Engineer: Which surface does this antibody Fv cover on its target, a KaiB domain-containing protein from Vulcanisaeta?

Target: MAKIMIIITSKWDYLKDQLDALCTQVLKAGINCEIKSYDEPEAMKFIIRYGINNGMVRIPQIYIIDNDKVRQVKYRVTNDLKLVIDDFNNPNQ

Starting design: VH: QVQLVQSGAEVKKPGSSVKVSCKASGGTSDGYYVNWVRQAPGQGLEWMGGIILFFDYTNYAQKFQGRVTITADKSTSTAYMELSSLRSEDTAVYYCARQTLYVHPGGKLKAVWGQGTTVTVSS VL: QSVLTQPPSASGTPGQRVTISCSGSSSIMGRSGVNWYQQLPGTAPKLLIYDDDFRASGVPDRFSGSKSGTSASLAISGLQSEDEADYYCAADVDDDHPRVFGGGIKLTVL

In silico complex, binder last:
């Protein structure tokens, strides 16, 4: 199944290395992965459509696009700045 | 510290328009979200709409669609809300509120509200 | 009538912990973070909690938020007389993200 992961982040994201590793890991699983800066035009259009909640844009944002359907991947960041993916909305891989 | 200063109270006739300004003092040119909330006497808060100037993005509550226009002037750090075809039910205090647009890991959202602008609609 | 439901009032005594609630549909509560606002008498609202449980800048630790199922809660520990105010929840209710406030709850400190 050819899914695309889109990661929207910043150049100064403390999670940068972990986001790079996530992208590498999903590529091994056959999921294409792109990392974009939040200030790129394509990322800005994506944020306007999917990424604003109560007037706020959380960084990073992680999405999976599957057959034109867009799902936001939930995650947590621990107190020591570790990225934890809670992928409970992905019943079919 | 950022403060939002709104224009003064207005008394308007039904059918007219009002344009309320909201100027940020001590503010930055960073991306931010400005929204407008009103409160009729003795009532709760009602969201009207908002603007993200950096994206040239506005959205409005369905109730106000077609009557409200929200704009901003980056050079003066001022946002505007114009409400047309005023009715007595539009009598309210109108607030602007500005908040941080982006929240990075370990960061906190900052928000500030203007003092409010009383608009009275009467004949 | 708001899609976010709050009881009209609550009360507590100084030093107590009080919890005030906000209910919405599973679709709203499952998709949107919930914000909490305080409005002291005669003043503009102030953001306390955003995205369910994050404190806004400058908000003391005794304010906390949570969400479970169709209900969100604001807890105030160490209740003080200056906490007497109206409290509103807010959330985005559909795909084009229009924000809605709850009807508000008046907290009285006895």
């Amino acid at each position: 199944m050819a899914k695309i992961m889109i990661i929207i982040t910043s150049k100064w994201d403390y999670l940068k290395d972990q986001l790079d590793a996530l992208c590498t890991q999903v590529l091994k699983a056959g999921i294409n992965c792109e990392i974009k800066s939040y200030d790129e035009p394509e990322a800005m259009k994506f944020i306007i459509r999917y990424g604003i909640n109560n007037g706020m844009v959380r960084i990073p944002q992680i999405y999976i696009i599957d057959n034109d359907k867009v799902r936001q991947v939930k995650y947590r960041v621990t107190n020591d700045l570790k990225l934890v993916i809670d992928d409970f909305n992905n019943p079919n891989q | 510290q950022v403060q939002l200063v709104q224009s003064g109270a207005e008394v308007k006739k039904p059918g007219s328009s009002v344009k309320v300004s909201c100027k940020a003092s001590g503010g930055t040119s960073d991306g931010y979200y400005v929204n407008w909330v009103r409160q009729a006497p003795g009532q709760g808060l009602e969201w009207m709409g908002g603007i993200i100037l950096f994206f040239d993005y506005t959205n409005y509550a369905q109730k106000f669609q077609g009557r409200v226009t929200i704009t901003a002037d980056k050079s003066t750090s001022t946002a505007y809300m114009e409400l047309s075809s005023l009715r007595s039910e539009d009598t309210a205090v109108y607030y602007c509120a500005r908040q941080t647009l982006y929240v990075h890991p370990g960061g906190k959202l900052k928000a500030v509200w203007g003092q409010g602008t009383t608009v009275t609609v009467s004949s | 009538q708001s899609v976010l439901t709050q009881p009209p009032s609550a009360s507590g005594t100084p030093g107590q912990r009080v919890t005030i609630s906000c209910s919405g549909s599973s679709s709203i509560m499952g998709r949107s973070g919930v914000n909490w606002y305080q409005q002291l008498p005669g003043t503009a609202p102030k953001l306390l909690i955003y995205d369910d449980d994050f404190r806004a800048s400058g908000v003391p630790d005794r304010f906390s938020g949570s969400k479970s199922g169709t209900s969100a809660s604001l807890a105030i520990s160490g209740l003080q007389s200056e906490d007497e105010a109206d409290y509103y929840c807010a959330a985005d209710v559909d795909d084009d993200h229009p924000r809605v406030f709850g009807g508000g709850i008046k907290l009285t400190v006895l």

Analyst: It covers a helix bearing M44, I47 and I48, the loop from I52 to G55, and the strand from M56 to I59, which pairs with the CDR-H3 backbone. Binder residues are marked VH or VL and numbered sequentially along each chain; unmarked residues are the target's. All structures and binding effects here are computed predictions, with nothing measured.

Engineer: What happens to binding with D to L at VL position 92?

Analyst: It is predicted to go down. VL D92, in CDR-L3, hydrogen-bonds to the N54 backbone. Leucine's side chain cannot do that, which may explain the loss, though this variant's pose is uncertain.

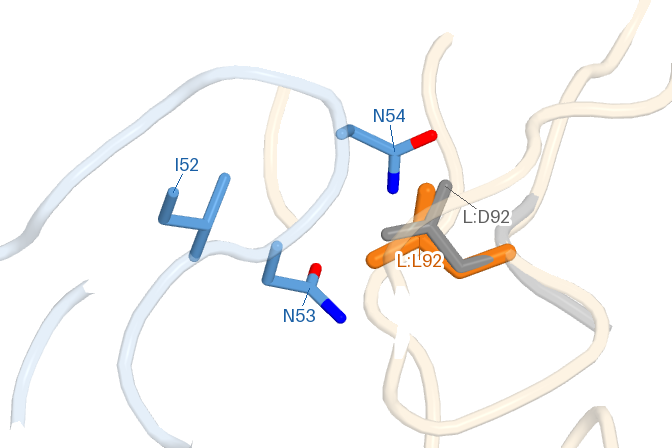
D to L at VL position 92, overlaid on the parent's pose near I52, N53 and N54, with the old side chain gray, the new orange and target residues blue. Dashes in these pictures mark polar contacts in a single prediction; the text counts only contacts that most of the models share.

Engineer: Is G to K at VH position 31 a gain or a loss?

Analyst: A large predicted gain, and this becomes the parent, the base for further substitutions. Neither residue at this CDR-H1 position steadily touches the target, so the effect may be indirect. Elsewhere, VH H104 gains contact with Y38, VH P105 with I59, and VL H97 with the I52 backbone.

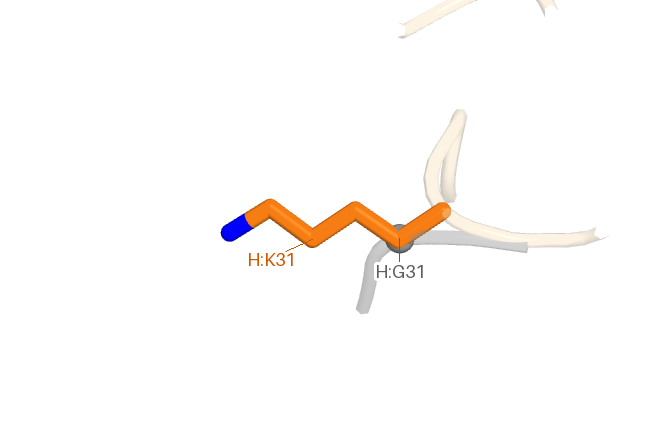
G to K at VH position 31, with no target residue close enough to draw.

Engineer: Will T to L at VH position 100, with F to I at VL position 54, bind worse?

Analyst: Yes, far worse in the prediction. VH T100 only grazes G55, and leucine finds no steady contact. In CDR-L2, isoleucine largely gives up the packing of VL F54 against R58. Either substitution could be responsible.

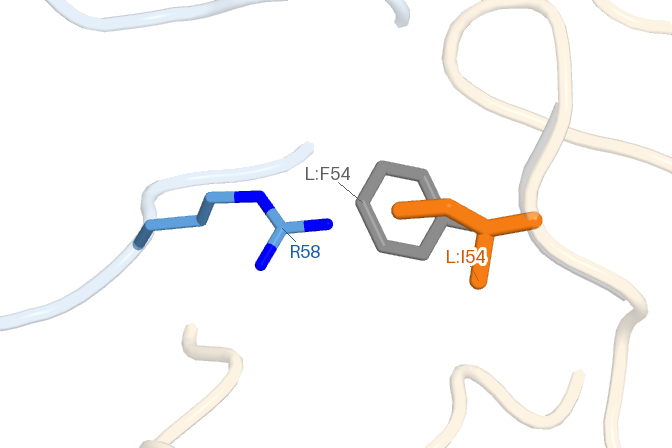
F to I at VL position 54 beside R58, with the parent overlaid on the new pose.

Engineer: Does V to M at VH position 103, with D to L at VL position 92, improve binding, or is it a liability?

Analyst: It's a predicted liability. Methionine keeps the backbone bonds to V57 and I59 and adds contact with R58. Leucine touches N54 without aspartate's hydrogen bond, and since it also loses alone, methionine may not be at fault.

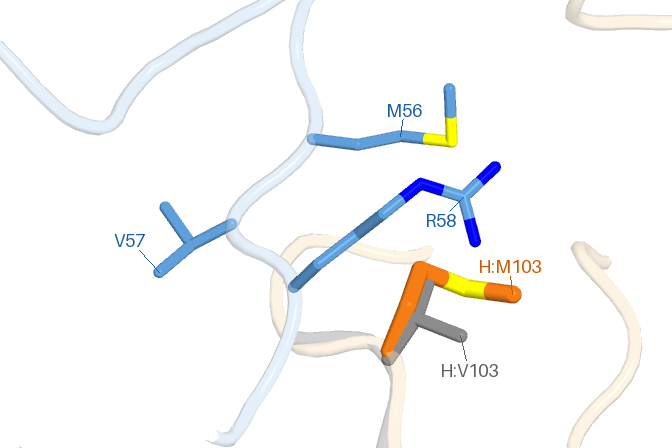
V to M at VH position 103, beside M56, V57 and R58.

Engineer: Is the binder improved by H to K at VL position 97?

Analyst: It appears not; predicted binding is about the same, so the parent stays. This CDR-L3 position trades packing and a hydrogen bond at I52 for a hydrogen bond to N53, plausibly an even exchange.

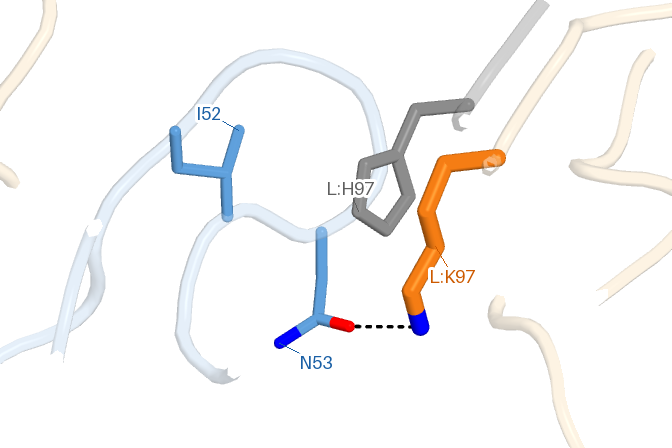
H to K at VL position 97, near I52 and N53.

Engineer: What happens with H to W at VH position 104?

Analyst: Binding is expected to stay put, and histidine remains. The larger ring adds W12 to its contacts with Y38 and I59, but VH Y102 loses I59, perhaps offsetting that.

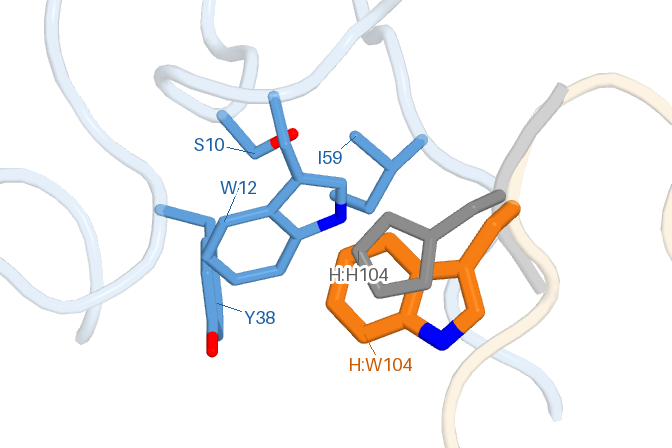
H to W at VH position 104, among S10, W12, Y38 and I59.

Engineer: Is Y to L at VH position 33, with Y to W at VL position 50, a gain or a loss?

Analyst: A large predicted loss. The CDR-H1 leucine still meets G55 and the framework tryptophan still meets M56, so their own contacts don't explain it. Elsewhere, CDR-H3 loses contacts with Y38, D13 and L15.

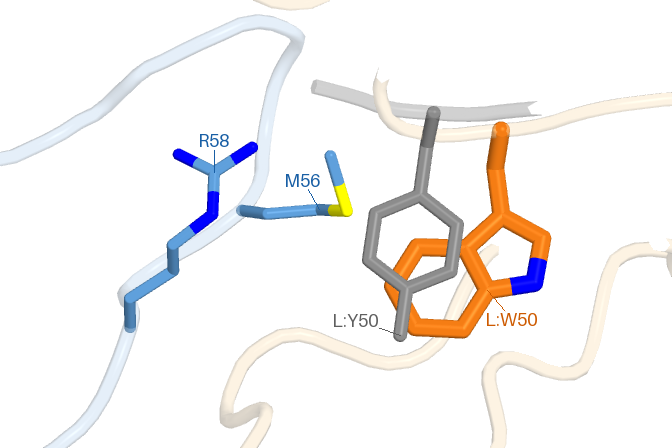
Y to W at VL position 50, beside M56 and R58.

Engineer: Will P to V at VH position 105, with R to Q at VL position 99, bind worse?

Analyst: No, it is predicted to bind better, and both substitutions carry forward. Valine keeps contact with L15 and adds a backbone hydrogen bond to I59, plausibly using the amide hydrogen that proline lacks. In CDR-L3, glutamine hydrogen-bonds to N54, whose backbone arginine engages in the parent. Neither gets sole credit.

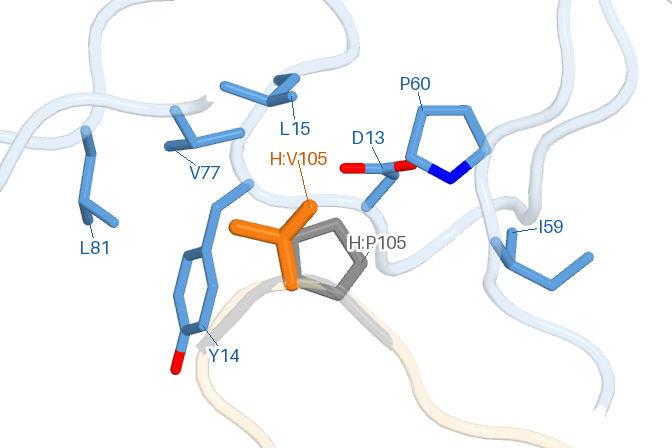
P to V at VH position 105, near D13, L15, I59 and P60.

Engineer: Does Y to W at VL position 50 help on its own, or is it a liability?

Analyst: It's a liability in the prediction. Tryptophan still rests against M56, but VH V103 and VL D51 no longer do, suggesting that the bulkier ring crowds its neighbours.

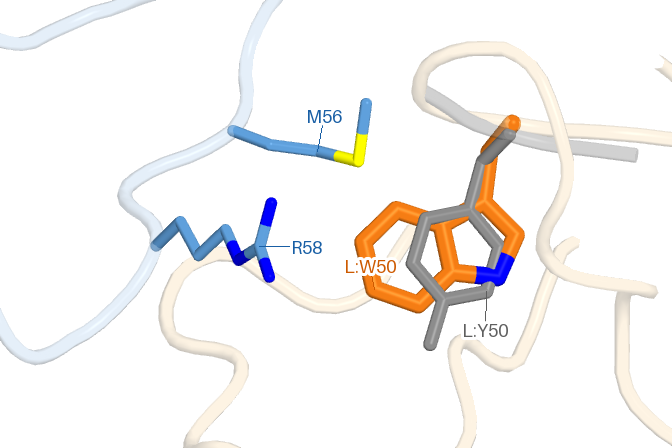
Y to W at VL position 50, with M56 and R58.

Engineer: Is the binder improved by V to P at VH position 105, with Q to E at VL position 99?

Analyst: It appears not; predicted binding worsens sharply. Proline forfeits the backbone bond to I59, while glutamate touches N54 without glutamine's hydrogen bond. CDR-L1 also loses bonds to N53.

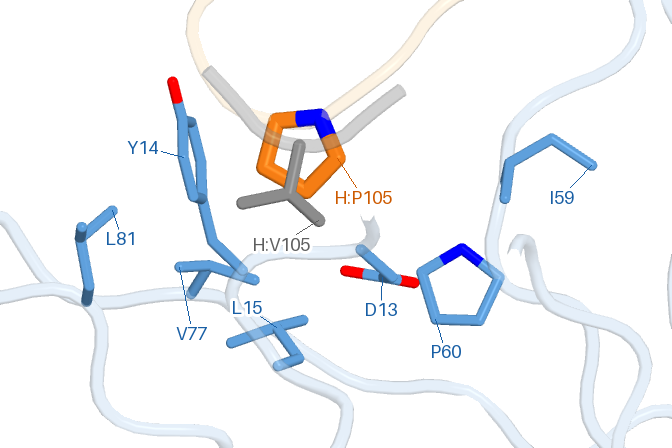
V to P at VH position 105, near Y14, L15, I59 and P60.

Engineer: What happens when V to P at VH position 105 comes with H to K at VL position 97?

Analyst: Predicted binding goes down. Proline's backbone bonds to Y14 instead of I59, and lysine only brushes I52, losing histidine's hydrogen bond. Lysine alone is neutral on an earlier parent, so proline is the likelier cause.

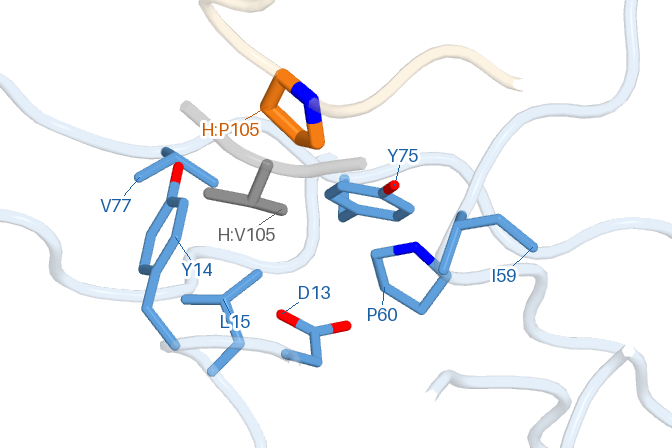
V to P at VH position 105, near Y14, I59, P60 and V77.

Engineer: Is Y to D at VH position 33, with R to Q at VL position 31, a gain or a loss?

Analyst: A large computed loss. Aspartate still contacts G55, and the CDR-L1 position skims N53 either way. Replacing a ring with a charge may unsettle nearby packing, since VH Y57 loses I52 and VH F55 loses V57, but the substitutions aren't separated.

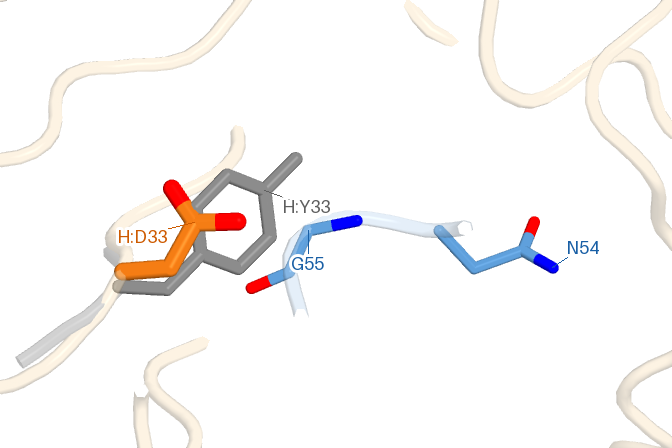
Y to D at VH position 33, beside N54 and G55.

Engineer: Will F to V at VH position 54, with Y to K at VL position 50, bind worse?

Analyst: Yes, it is expected to. Each ring lies against a methionine: VH F54, in CDR-H2, against M44 and VL Y50 against M56. Their replacements hardly touch those partners, suggesting that the methionines suit broad aromatic faces.

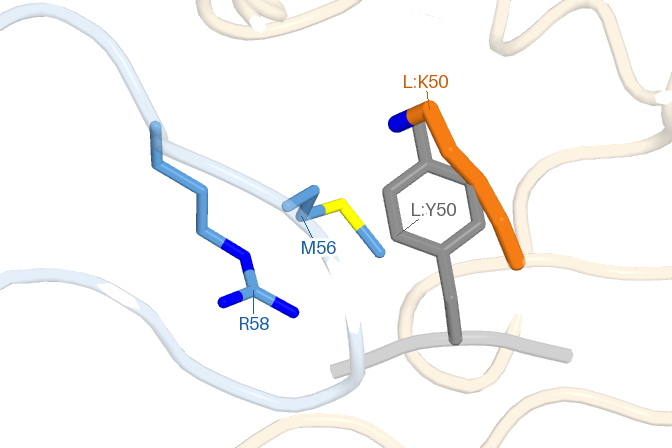
Y to K at VL position 50, beside M56 and R58.

Engineer: Does F to Q at VL position 54, with A to N at VL position 91, help or hurt?

Analyst: It's predicted to hurt badly. In CDR-L3, asparagine hydrogen-bonds to N54, which alanine scarcely reaches. However, glutamine gives up the ring's contact with R58 and CDR-L1 loses bonds to N53, apparently outweighing that addition.

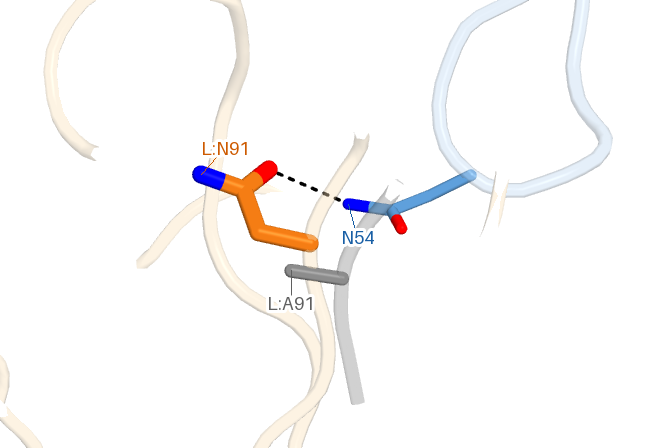
A to N at VL position 91, beside N54.

Engineer: Is the binder improved by Y to S at VH position 33, with Y to F at VH position 57?

Analyst: It appears not; modelled binding is about level, and neither is kept. Serine stays against G55 and adds a hydrogen bond to its backbone, so a ring seems dispensable there. Phenylalanine preserves the CDR-H2 contact with I52 without tyrosine's hydroxyl.

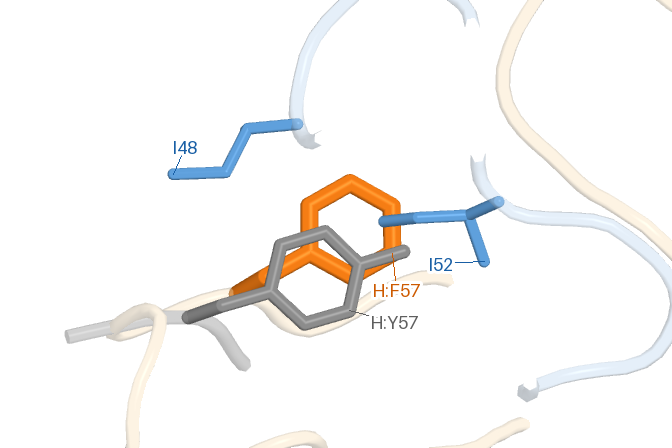
Y to F at VH position 57, near I48 and I52.

Engineer: What happens with H to F at VH position 104, plus F to D at VL position 54?

Analyst: Predicted binding goes up, making this the parent. Phenylalanine keeps Y38 and I59 and also reaches S10 and W12. Aspartate replaces packing against the positively charged R58 with a salt bridge. Either could drive the gain, which comes despite VH V105 losing its backbone bond to I59.

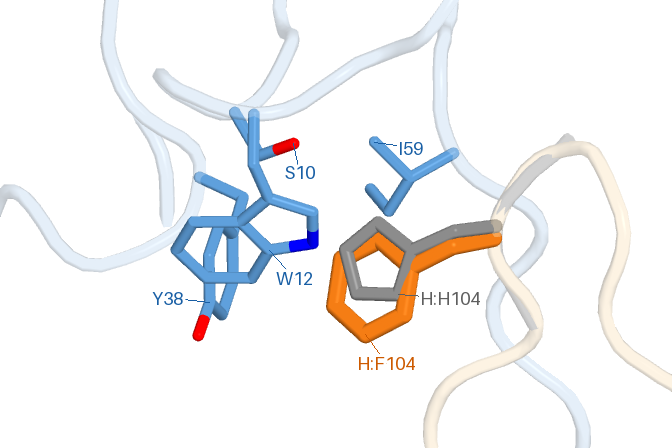
H to F at VH position 104, among S10, W12, Y38 and I59.

Engineer: Is F to P at VH position 104, with Q to Y at VL position 99, a gain or a loss?

Analyst: A predicted loss. Proline abandons S10, W12 and Y38 and only grazes I59. Tyrosine keeps a hydrogen bond to N54, but CDR-L1 loses its bonds to N53 and N54, so both substitutions may contribute.

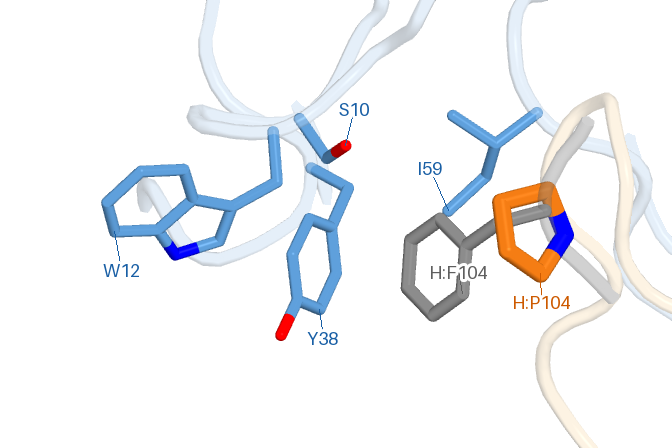
F to P at VH position 104, near S10, W12, Y38 and I59.

Engineer: Will F to M at VH position 55, with L to R at VH position 101, bind worse?

Analyst: Yes, far worse as modelled, and the pose shifts. Methionine holds M44 and I48 but drops I47 and I52. Arginine loses both leucine's packing and its backbone bond with V57, a hydrophobic spot that probably suits a charge poorly.

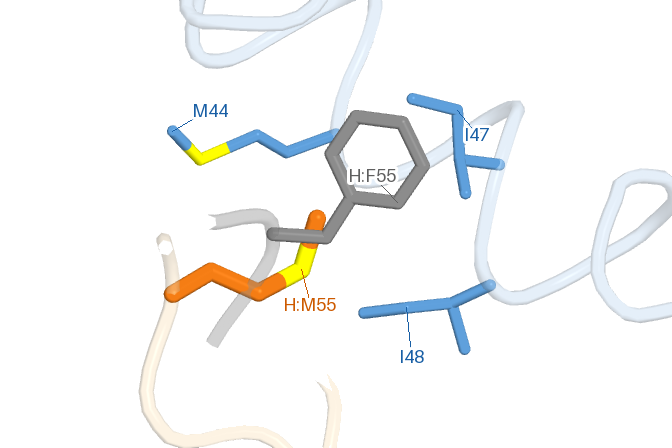
F to M at VH position 55 near M44, I47 and I48, with the parent overlaid on the new pose.

Engineer: Which design ranks best overall?

Analyst: The one carrying VH K31, VH F104, VH V105, VL D54 and VL Q99. It is predicted to bind far better than the start, with a confidently modelled interface.

Its sequence: VH: QVQLVQSGAEVKKPGSSVKVSCKASGGTSDKYYVNWVRQAPGQGLEWMGGIILFFDYTNYAQKFQGRVTITADKSTSTAYMELSSLRSEDTAVYYCARQTLYVFVGGKLKAVWGQGTTVTVSS VL: QSVLTQPPSASGTPGQRVTISCSGSSSIMGRSGVNWYQQLPGTAPKLLIYDDDDRASGVPDRFSGSKSGTSASLAISGLQSEDEADYYCAADVDDDHPQVFGGGIKLTVL

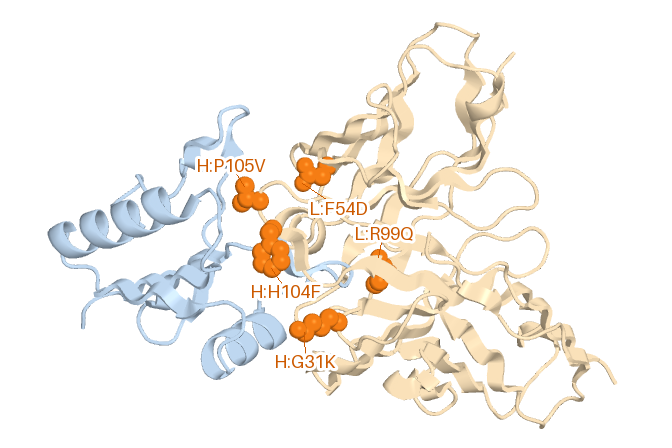
The final complex, with the target pale blue, the binder pale orange and side chains that differ from the start as orange spheres.

Engineer: What does this target want from a binder?

Analyst: The predictions favor a hydrophobic CDR-H3, with VH L101 and VH V103 pairing along the target strand, VH F104 against W12 and Y38, and VH V105 against L15. They favor aromatic rings at VH positions 54, 55 and 57 over the helix and I52, and VL Y50 on M56. Polar partners suit the rest: VL D92, VL Q99 and CDR-L1 around N53 and N54, and VL D51 and VL D54 beside R58. Lysine is favored over glycine at VH position 31, though no direct contact explains why.

The clearest things to avoid are leucine at VL position 92 and tryptophan at VL position 50. Paired substitutions also argue, less directly, against proline at VH positions 104 and 105, arginine at VH position 101, and leucine or aspartate at VH position 33.